# Reading mutations in a minibinder against CheW

The target is the chemotaxis protein CheW: MIDMTTDDVIERERDRAQSYVVFRLGGEGYALEVMRVQEVLDVLAITEVPGASRCLLGVINLRGHVVPVYDLRIPFGLPVDPKPARAPSVLIVETEAGNDSEVTGLLVDRVSDVLEFAPDEVQPSPQLGLGKTTPFVRGLIRHQDAFLLVLDVDRVFSVLASINGGGV

The starting binder is: SLLKKIIKKMIEILEEMAKEIYADAKKKGYPKKDIRNLEFHLNAIQNIKKLKDEKMQLIKIAIIAKRLLKRFPRVAEKFLKRKAAQ

Structure prediction before any mutation:
């Protein structure tokens, strides 16, 4: 067999590797590129917004800016534990890639890790088989005998915008 | 513990790197949004010092470090080379 050396392959894949925030949502493992995540907040008071859609939990004051916080379990059709054993976290995510002046909060069960994966470790998302989360997943990563669902944040924000009737 | 000492050192290095990037960005007249982003990171680093949860400290350190290295690679890499030579 005529192959490139293993060292050559590893170096090219490592040069293109990206870091991911790994988190739990509705009992499943997810990953999101770290470059979209501005911050993780581990203690929060969320101000409810009367008349908001059911997936919009409310707003927070982040350094003088009003930031909406969404619960993705609702549009994903995932279980919502009414009395969770630990406090949830909020990922502060750039609403548009590279635009750190506009952010949106995503409520998650907890943040587990920050890990690095090469592009060849990201498998194509199945077209079917993930239920309501299928349109929001752009890839799969095998990690420790399970799969992490790579979240398509642009698709998530597009759908959230349509649910809110065009609200930002 | 040894982990606490390692985390404290990581925070110190991250803070020094962020301050050097910030000073360079201000000197070169970077856009206001880049300056504000760097100010947010400097503030976030101070908040990491106050956390008890060491795993959360490591996660927050990793997020800030990865973003700084990606967005400001020349200054960040130069800083890290200088630190490694000390």
């Amino acid at each position: 067999m005529i192959d490139m050396t293993t060292d050559d392959v590893i170096e090219r894949e490592r040069d293109r590797a990206q870091s991911y925030v790994v988190f739990r949502l509705g009992g499943e493992g997810y990953a999101l590129e770290v470059m979209r995540v501005q911050e993780v907040l581990d203690v929060l008071a969320i101000t409810e917004v009367p008349g908001a859609s059911r997936c919009l939990l409310g707003v927070i004051n982040l350094r003088g800016h009003v930031v909406p916080v969404y619960d993705l379990r609702i549009p994903f059709g995932l279980p919502v534990d009414p009395k969770p054993a630990r406090a949830p976290s909020v990922l502060i995510v750039e609403t548009e890639a590279g635009n750190d002046s506009e952010v949106t909060g995503l409520l998650v069960d907890r943040v587990s890790d920050v890990l690095e994966f090469a592009p060849d470790e990201v498998q194509p998302s199945p077209q079917l088989g993930l239920g309501k989360t299928t349109p929001f997943v752009r890839g799969l990563i095998r990690h420790q005998d399970a799969f992490l669902l790579v979240l398509d944040v642009d698709r998530v924000f597009s759908v959230l915008a349509s649910i809110n009737g065009g609200g930002v | 513990s040894l982990l606490k000492k390692i985390i404290k050192k990581m925070i110190e290095i991250l803070e020094e790197m962020a301050k050097e990037i910030y000073a360079d960005a201000k000197k070169k007249g970077y856009p206001k949004k880049d300056i504000r982003n760097l100010e947010f990171h400097l503030n976030a680093i101070q908040n990491i010092k106050k956390l008890k949860d060491e795993k959360m400290q490591l996660i927050k350190i990793a997020i800030i470090a990865k973003r700084l290295l990606k967005r400001f690679p020349r200054v960040a890499e130069k800083f890290l080379k200088r630190k490694a030579a000390q």

All structures and binding changes here are computed predictions, not laboratory measurements.

## Arg36Ser

Binder Arg36, on helix 2, only grazes target Ser101. Should the Arg36Ser mutant bind worse than the starting design?

No, it is predicted to bind about the same, so the start remains the running best. Serine makes no lasting contact, suggesting that the arginine contributes little.

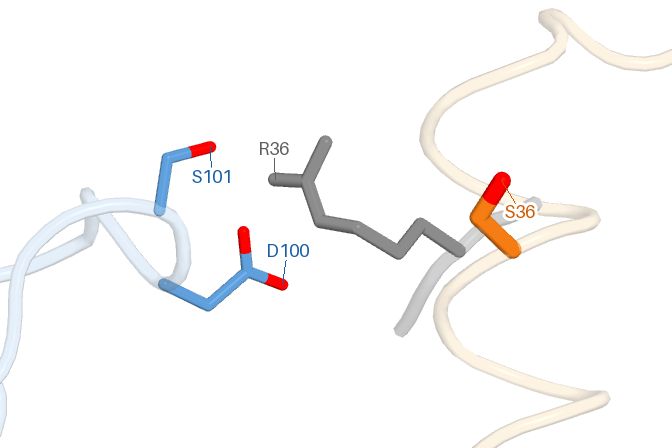
Arg36Ser near target Asp100 and Ser101, with the old side chain gray, the new one orange and target residues blue. Dashes in these pictures mark polar contacts in a single prediction; the discussion ignores those that don't recur across predictions.

## Asn37Thr and Arg71Lys

Target Asp100 packs against and hydrogen-bonds to binder Asn37 on helix 2, and forms a salt bridge with Arg71 on helix 3. Does Asn37Thr with Arg71Lys improve binding?

No, predicted binding is neither better nor worse, and the pair is set aside. Threonine keeps the hydrogen bond and lysine the salt bridge, which may explain the tie. Added packing of binder Phe40 on target Gln38, and binder Met56 on target Val40, brings no evident benefit.

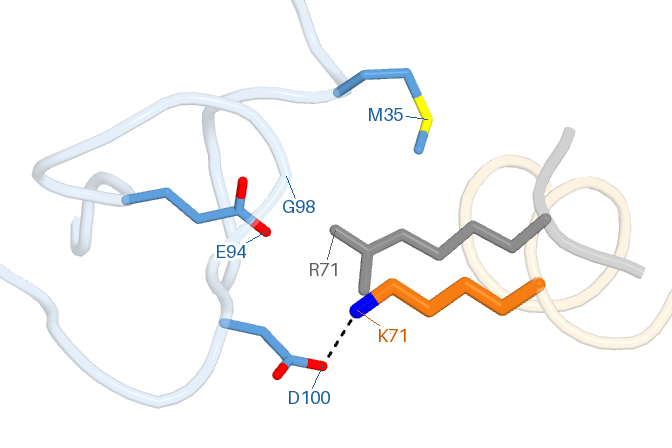
Arg71Lys near target Met35, Glu94 and Asp100.

## Lys55Arg, Met56Phe and Arg67Trp

On binder helix 3, Lys55 hydrogen-bonds to target Ser112's backbone, and Met56 brushes target Val40 and Asp42. Binder Arg67 bonds to the backbone of target Met35 and Val37 and pairs with target Glu94. Are Lys55Arg, Met56Phe and Arg67Trp together likely to strengthen binding?

No, they are predicted to weaken it and are dropped. The mutant cannot be placed reliably, so its contacts are unknown. Losing arginine's polar network is a plausible cause, but no mutation is isolated.

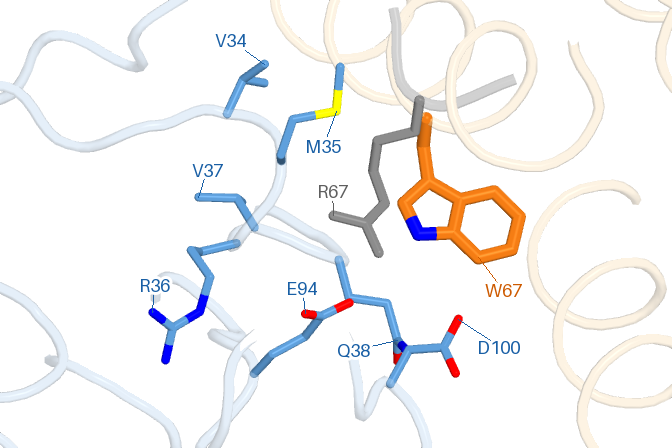
Arg67Trp near target Met35, Val37, Gln38 and Glu94.

## Phe40Asp and Lys66Ser

Binder Phe40, on helix 2, rests against target Arg63, while Lys66, on helix 3, lies against target Ser19 and Val34. What do Phe40Asp and Lys66Ser do to affinity?

They lower predicted affinity, and the running best stands. No dependable binding arrangement emerges. Both replacements are short and polar, so lost packing at either site could be responsible.

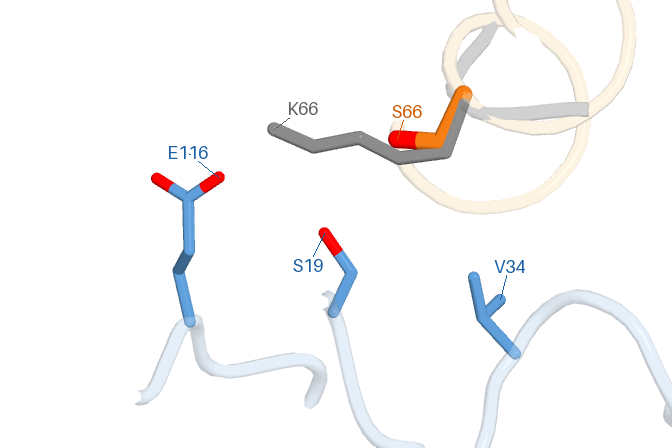
Lys66Ser, overlaid on the earlier design's pose, near target Ser19, Val34 and Glu116.

## Phe40Thr, Leu51Glu and Ile59Arg

Binder Phe40 meets target Arg63, and binder loop residue Leu51 skims target Asp42. Ile59, on binder helix 3, sits against target Val111, Asp113 and Val114. What would you expect from Phe40Thr, Leu51Glu and Ile59Arg?

Expect weaker binding; none is kept. The modelled placement is uncertain. Arginine may suit the valine-lined patch poorly, though the lost ring or a new acid near target Asp42 could also matter.

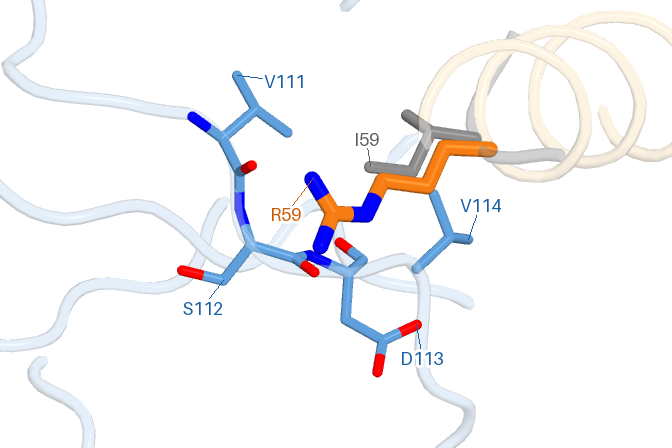
Ile59Arg, overlaid on the earlier design's pose, near target Val111, Asp113 and Val114.

## Asn37Gln and Arg67Phe

Binder Asn37 bonds to target Asp100, and binder Arg67 engages the target's backbone and Glu94. Does Asn37Gln with Arg67Phe leave binding unchanged?

No, predicted binding goes down, and both are discarded. There is no trustworthy pose to inspect. Phenylalanine cannot supply arginine's hydrogen bonds or charge, a likely cost, although glutamine may contribute.

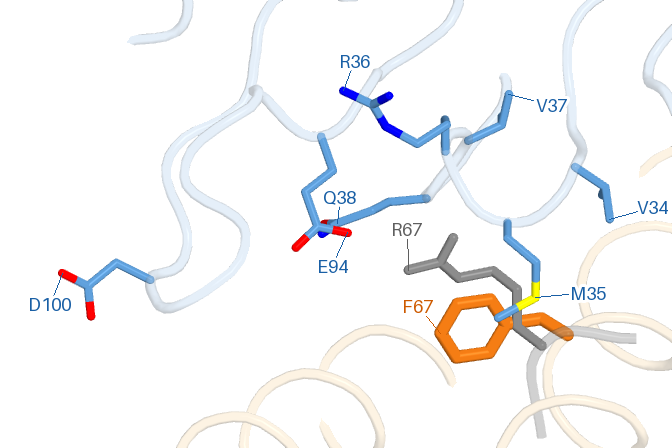
Arg67Phe near target Met35, Val37 and Glu94.

## Arg36Met

Binder Arg36 has only a glancing contact with target Ser101. Should Arg36Met bind worse than the running best?

No, the prediction is about the same, and arginine stays. Like serine, methionine finds no steady partner, so this position seems peripheral.

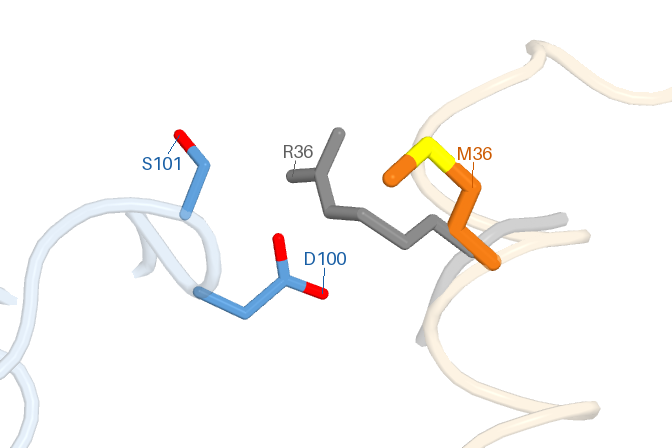
Arg36Met near target Asp100 and Ser101.

## Asn37Leu

Binder Asn37 leans on target Asp100 and hydrogen-bonds to it. Is Asn37Leu an improvement?

No, computed binding is neither better nor worse, and asparagine stays. Leucine gives up the bond and hardly reaches the aspartate, which suggests that this bond is dispensable.

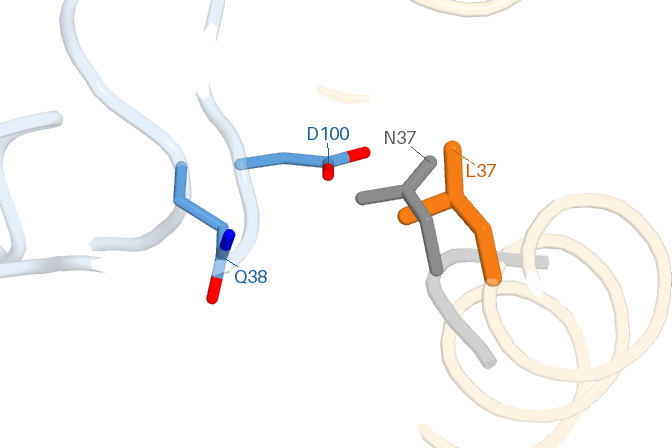
Asn37Leu near target Gln38 and Asp100.

## Ile63Trp

Binder Ile63, on helix 3, nestles against target Val21 and Val34. Is Ile63Trp likely to strengthen binding?

No, it is predicted to weaken it, so isoleucine remains. This single mutation leaves the binder without a reliable placement. Tryptophan is probably too bulky for this hydrophobic patch.

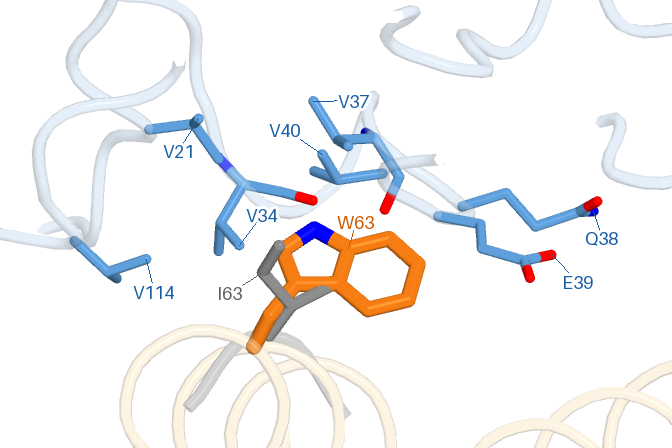
Ile63Trp, overlaid on the earlier design's pose, near target Val21, Val34 and Val40.

## Asn47Asp

Binder Asn47, on helix 2, has no consistent contact with the target. What does Asn47Asp do to affinity?

It raises predicted affinity greatly, and this mutant becomes the running best. Asp47 forms a salt bridge with target Arg63, apparently outweighing repulsion from nearby target Glu39. Binder Phe40 trades target Arg63 for Gln38 and Leu62, and binder Lys33 bonds to target Gly98's backbone. Since the side chain's size hardly changes, charge is the likely driver.

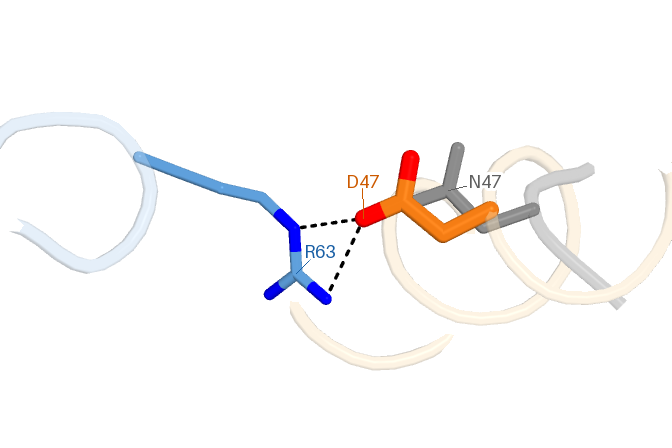
Asn47Asp beside target Arg63.

## Phe40His, Ala44Glu and Arg67Ile

Binder Phe40 now touches target Gln38, Glu39 and Leu62, and its helix neighbour Ala44 just reaches target Glu39 and Arg63. Binder Arg67 holds target Glu94 and the backbone of Val34, Met35 and Val37. What would you expect from Phe40His, Ala44Glu and Arg67Ile?

Expect much weaker binding; the running best is retained. No convincing complex is modelled. Isoleucine cannot reproduce arginine's bonds, glutamate may repel target Glu39, and histidine is less hydrophobic than phenylalanine, but these effects cannot be separated.

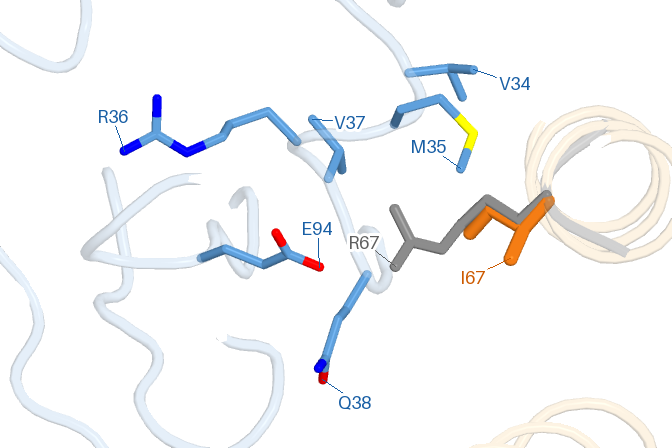
Arg67Ile, overlaid on the earlier design's pose, near target Val34, Met35, Val37 and Glu94.

## Glu77Lys

Binder Glu77, on helix 4, has no stable target partner in the running best. Does Glu77Lys leave binding unchanged?

Yes, predicted binding is essentially unchanged, and glutamate stays. Lysine forms salt bridges with target Glu11 and Asp15, while binder Lys55 loses its bond to target Ser112. These changes may cancel, or the new bridges may be worth little.

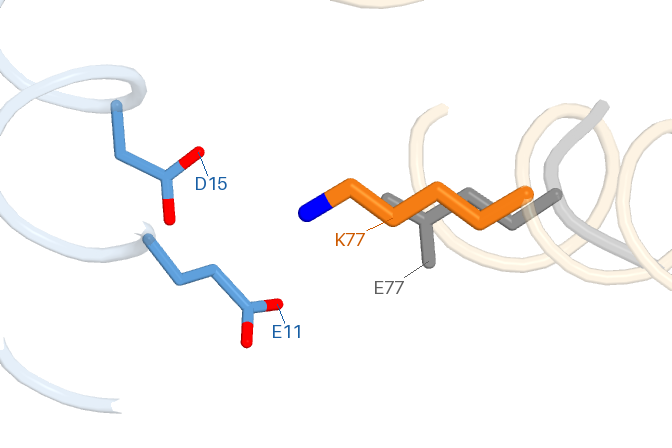
Glu77Lys near target Glu11 and Asp15.

## Phe40Trp and Asn43Ser

On binder helix 2, Phe40 lies against target Gln38, Glu39 and Leu62, while Asn43 brushes target Arg63. Should the mutant with Phe40Trp and Asn43Ser bind worse than the running best?

No, it is predicted to bind better, and both mutations carry forward. Trp40 covers target Gln38, Leu62, His65, Ile92 and Val103 and hydrogen-bonds to target Glu39, while Ser43 settles against target Arg63. Binder Arg67 gains a bond to target Gln38, though binder Asn37 and Met56 lose contact with target Asp100 and Asp42, respectively. The larger ring plausibly fills this partly hydrophobic surface better, but serine may share the credit.

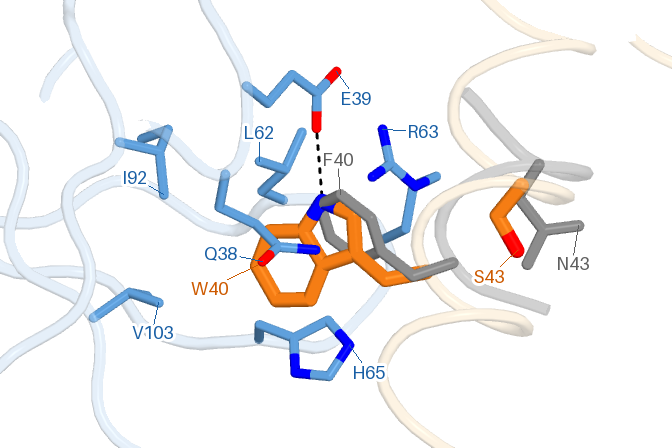
Phe40Trp and Asn43Ser among target Gln38, Glu39, Leu62, Arg63, His65, Ile92 and Val103.

## Ala44Ile, Lys55Asn and Lys66Ile

Binder Ala44 grazes target Glu39 and Arg63, and binder Lys55 bonds to target Ser112's backbone. Binder Lys66 touches target Ser19 and pairs with target Glu116. Do Ala44Ile, Lys55Asn and Lys66Ile represent an improvement?

Yes, a predicted improvement, and all three join the running best. Ile44 packs against target Glu39 and Arg63, Ile66 against target Ser19 and Val34, and Asn55 only skims target Ser112. Binder Asn37 regains target Asp100, and binder Trp40 exchanges target Ile92 for Arg63. Target Glu39 is no longer close to binder Asp47, but loses its salt bridge with binder Lys60. Added nonpolar packing may outweigh the lost polar bonds, though no mutation is tested alone.

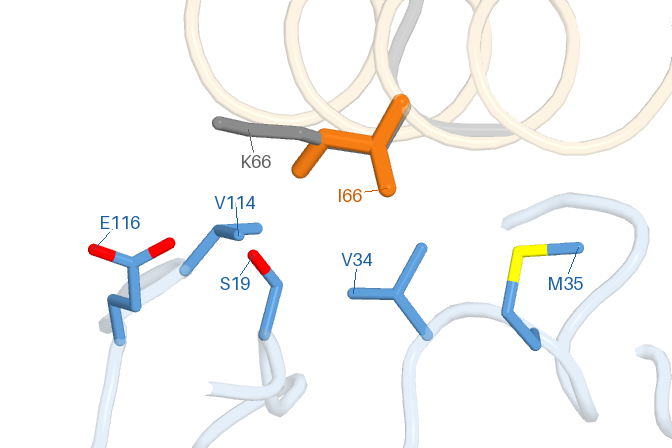
Lys66Ile near target Ser19, Val34 and Glu116.

## Asn37Arg

Binder Asn37 now hydrogen-bonds to target Gln38 and Asp100. Is Asn37Arg likely to strengthen binding?

No, it weakens predicted binding and is dropped. Arg37 forms a salt bridge with target Asp100, but binder Arg71 loses its own bridge there. Binder Trp40 also loses target Val103, and binder Arg67 its bond to target Gln38. Since threonine and leucine are tolerated in the starting design, the long, charged arginine probably competes with and disturbs its neighbours.

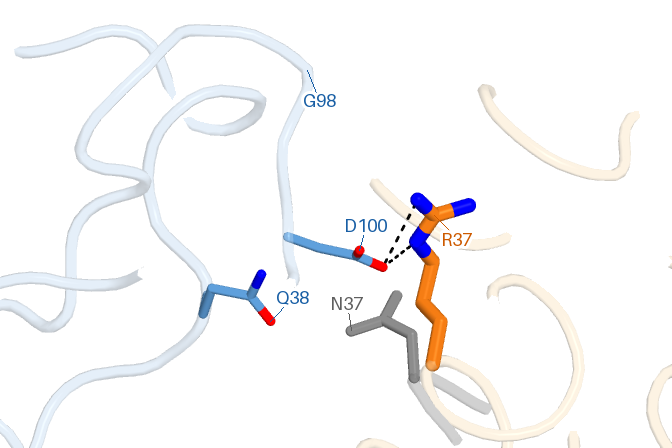
Asn37Arg near target Gln38, Gly98 and Asp100.

## Ala18Val, Arg67Lys and Arg74Lys

Binder Ala18 on helix 1 and Arg74 on helix 4 make no persistent target contact. Binder Arg67 bonds to target Gln38, Glu94 and the backbone of Val34, Met35 and Val37. What do Ala18Val, Arg67Lys and Arg74Lys do to affinity?

Nothing meaningful; predicted affinity holds steady, and the running best stands. Val18 and Lys74 also lack steady partners. Lys67 keeps only packing on target Met35 and a bond to target Val37's backbone, and binder Asn37 loses its bond to target Asp100. A long, positive hydrogen-bond donor may therefore suffice without arginine's full network.

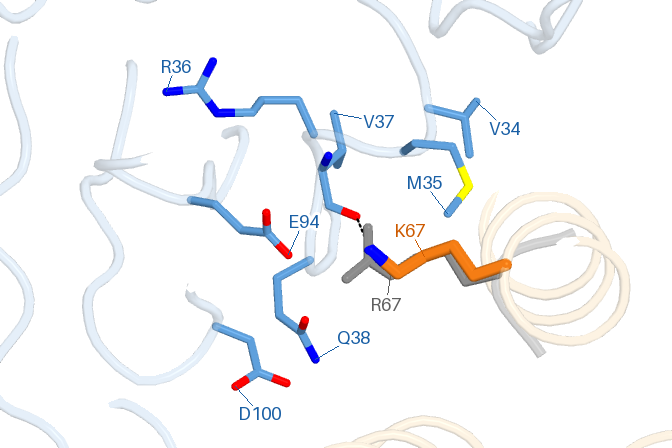
Arg67Lys near target Met35, Val37, Gln38 and Glu94.

## What CheW wants from a binder

The best design overall carries Phe40Trp, Asn43Ser, Ala44Ile, Asn47Asp, Lys55Asn and Lys66Ile, and is predicted to bind far better than the start: SLLKKIIKKMIEILEEMAKEIYADAKKKGYPKKDIRNLEWHLSIIQDIKKLKDENMQLIKIAIIAIRLLKRFPRVAEKFLKRKAAQ

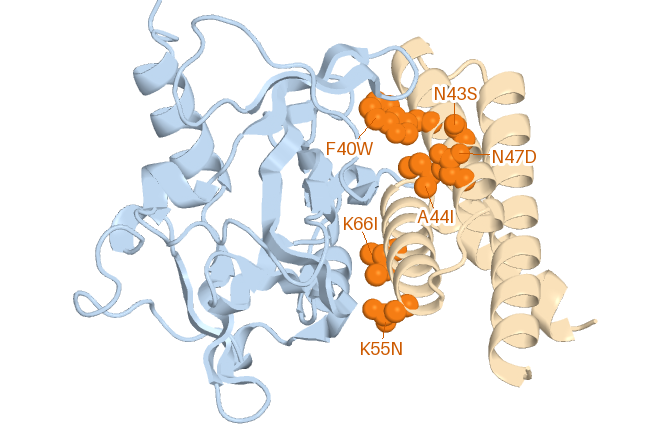
The final complex, with the target pale blue, the binder pale orange and side chains that differ from the start as orange spheres.

The predictions favor an interface carried by binder helices 2 and 3. On helix 2, the clearest preference is aspartate at 47, facing target Arg63. Tryptophan at 40, serine at 43 and isoleucine at 44 add packing nearby, although their support comes from combined mutations.

On helix 3, the predictions favor aliphatic side chains at 59, 63 and 66 against the target's valines, and arginine or lysine at 67 to reach the backbone around target Val37. Binder positions 36 and 77 tolerate the changes tried.

They disfavor tryptophan at 63 and arginine at 37. Less certainly, because other mutations accompany them, they also disfavor hydrophobic residues at 67, smaller polar residues at 40, glutamate at 44 and arginine at 59. A new salt bridge alone does not ensure stronger predicted binding, so weigh each against the contacts it displaces.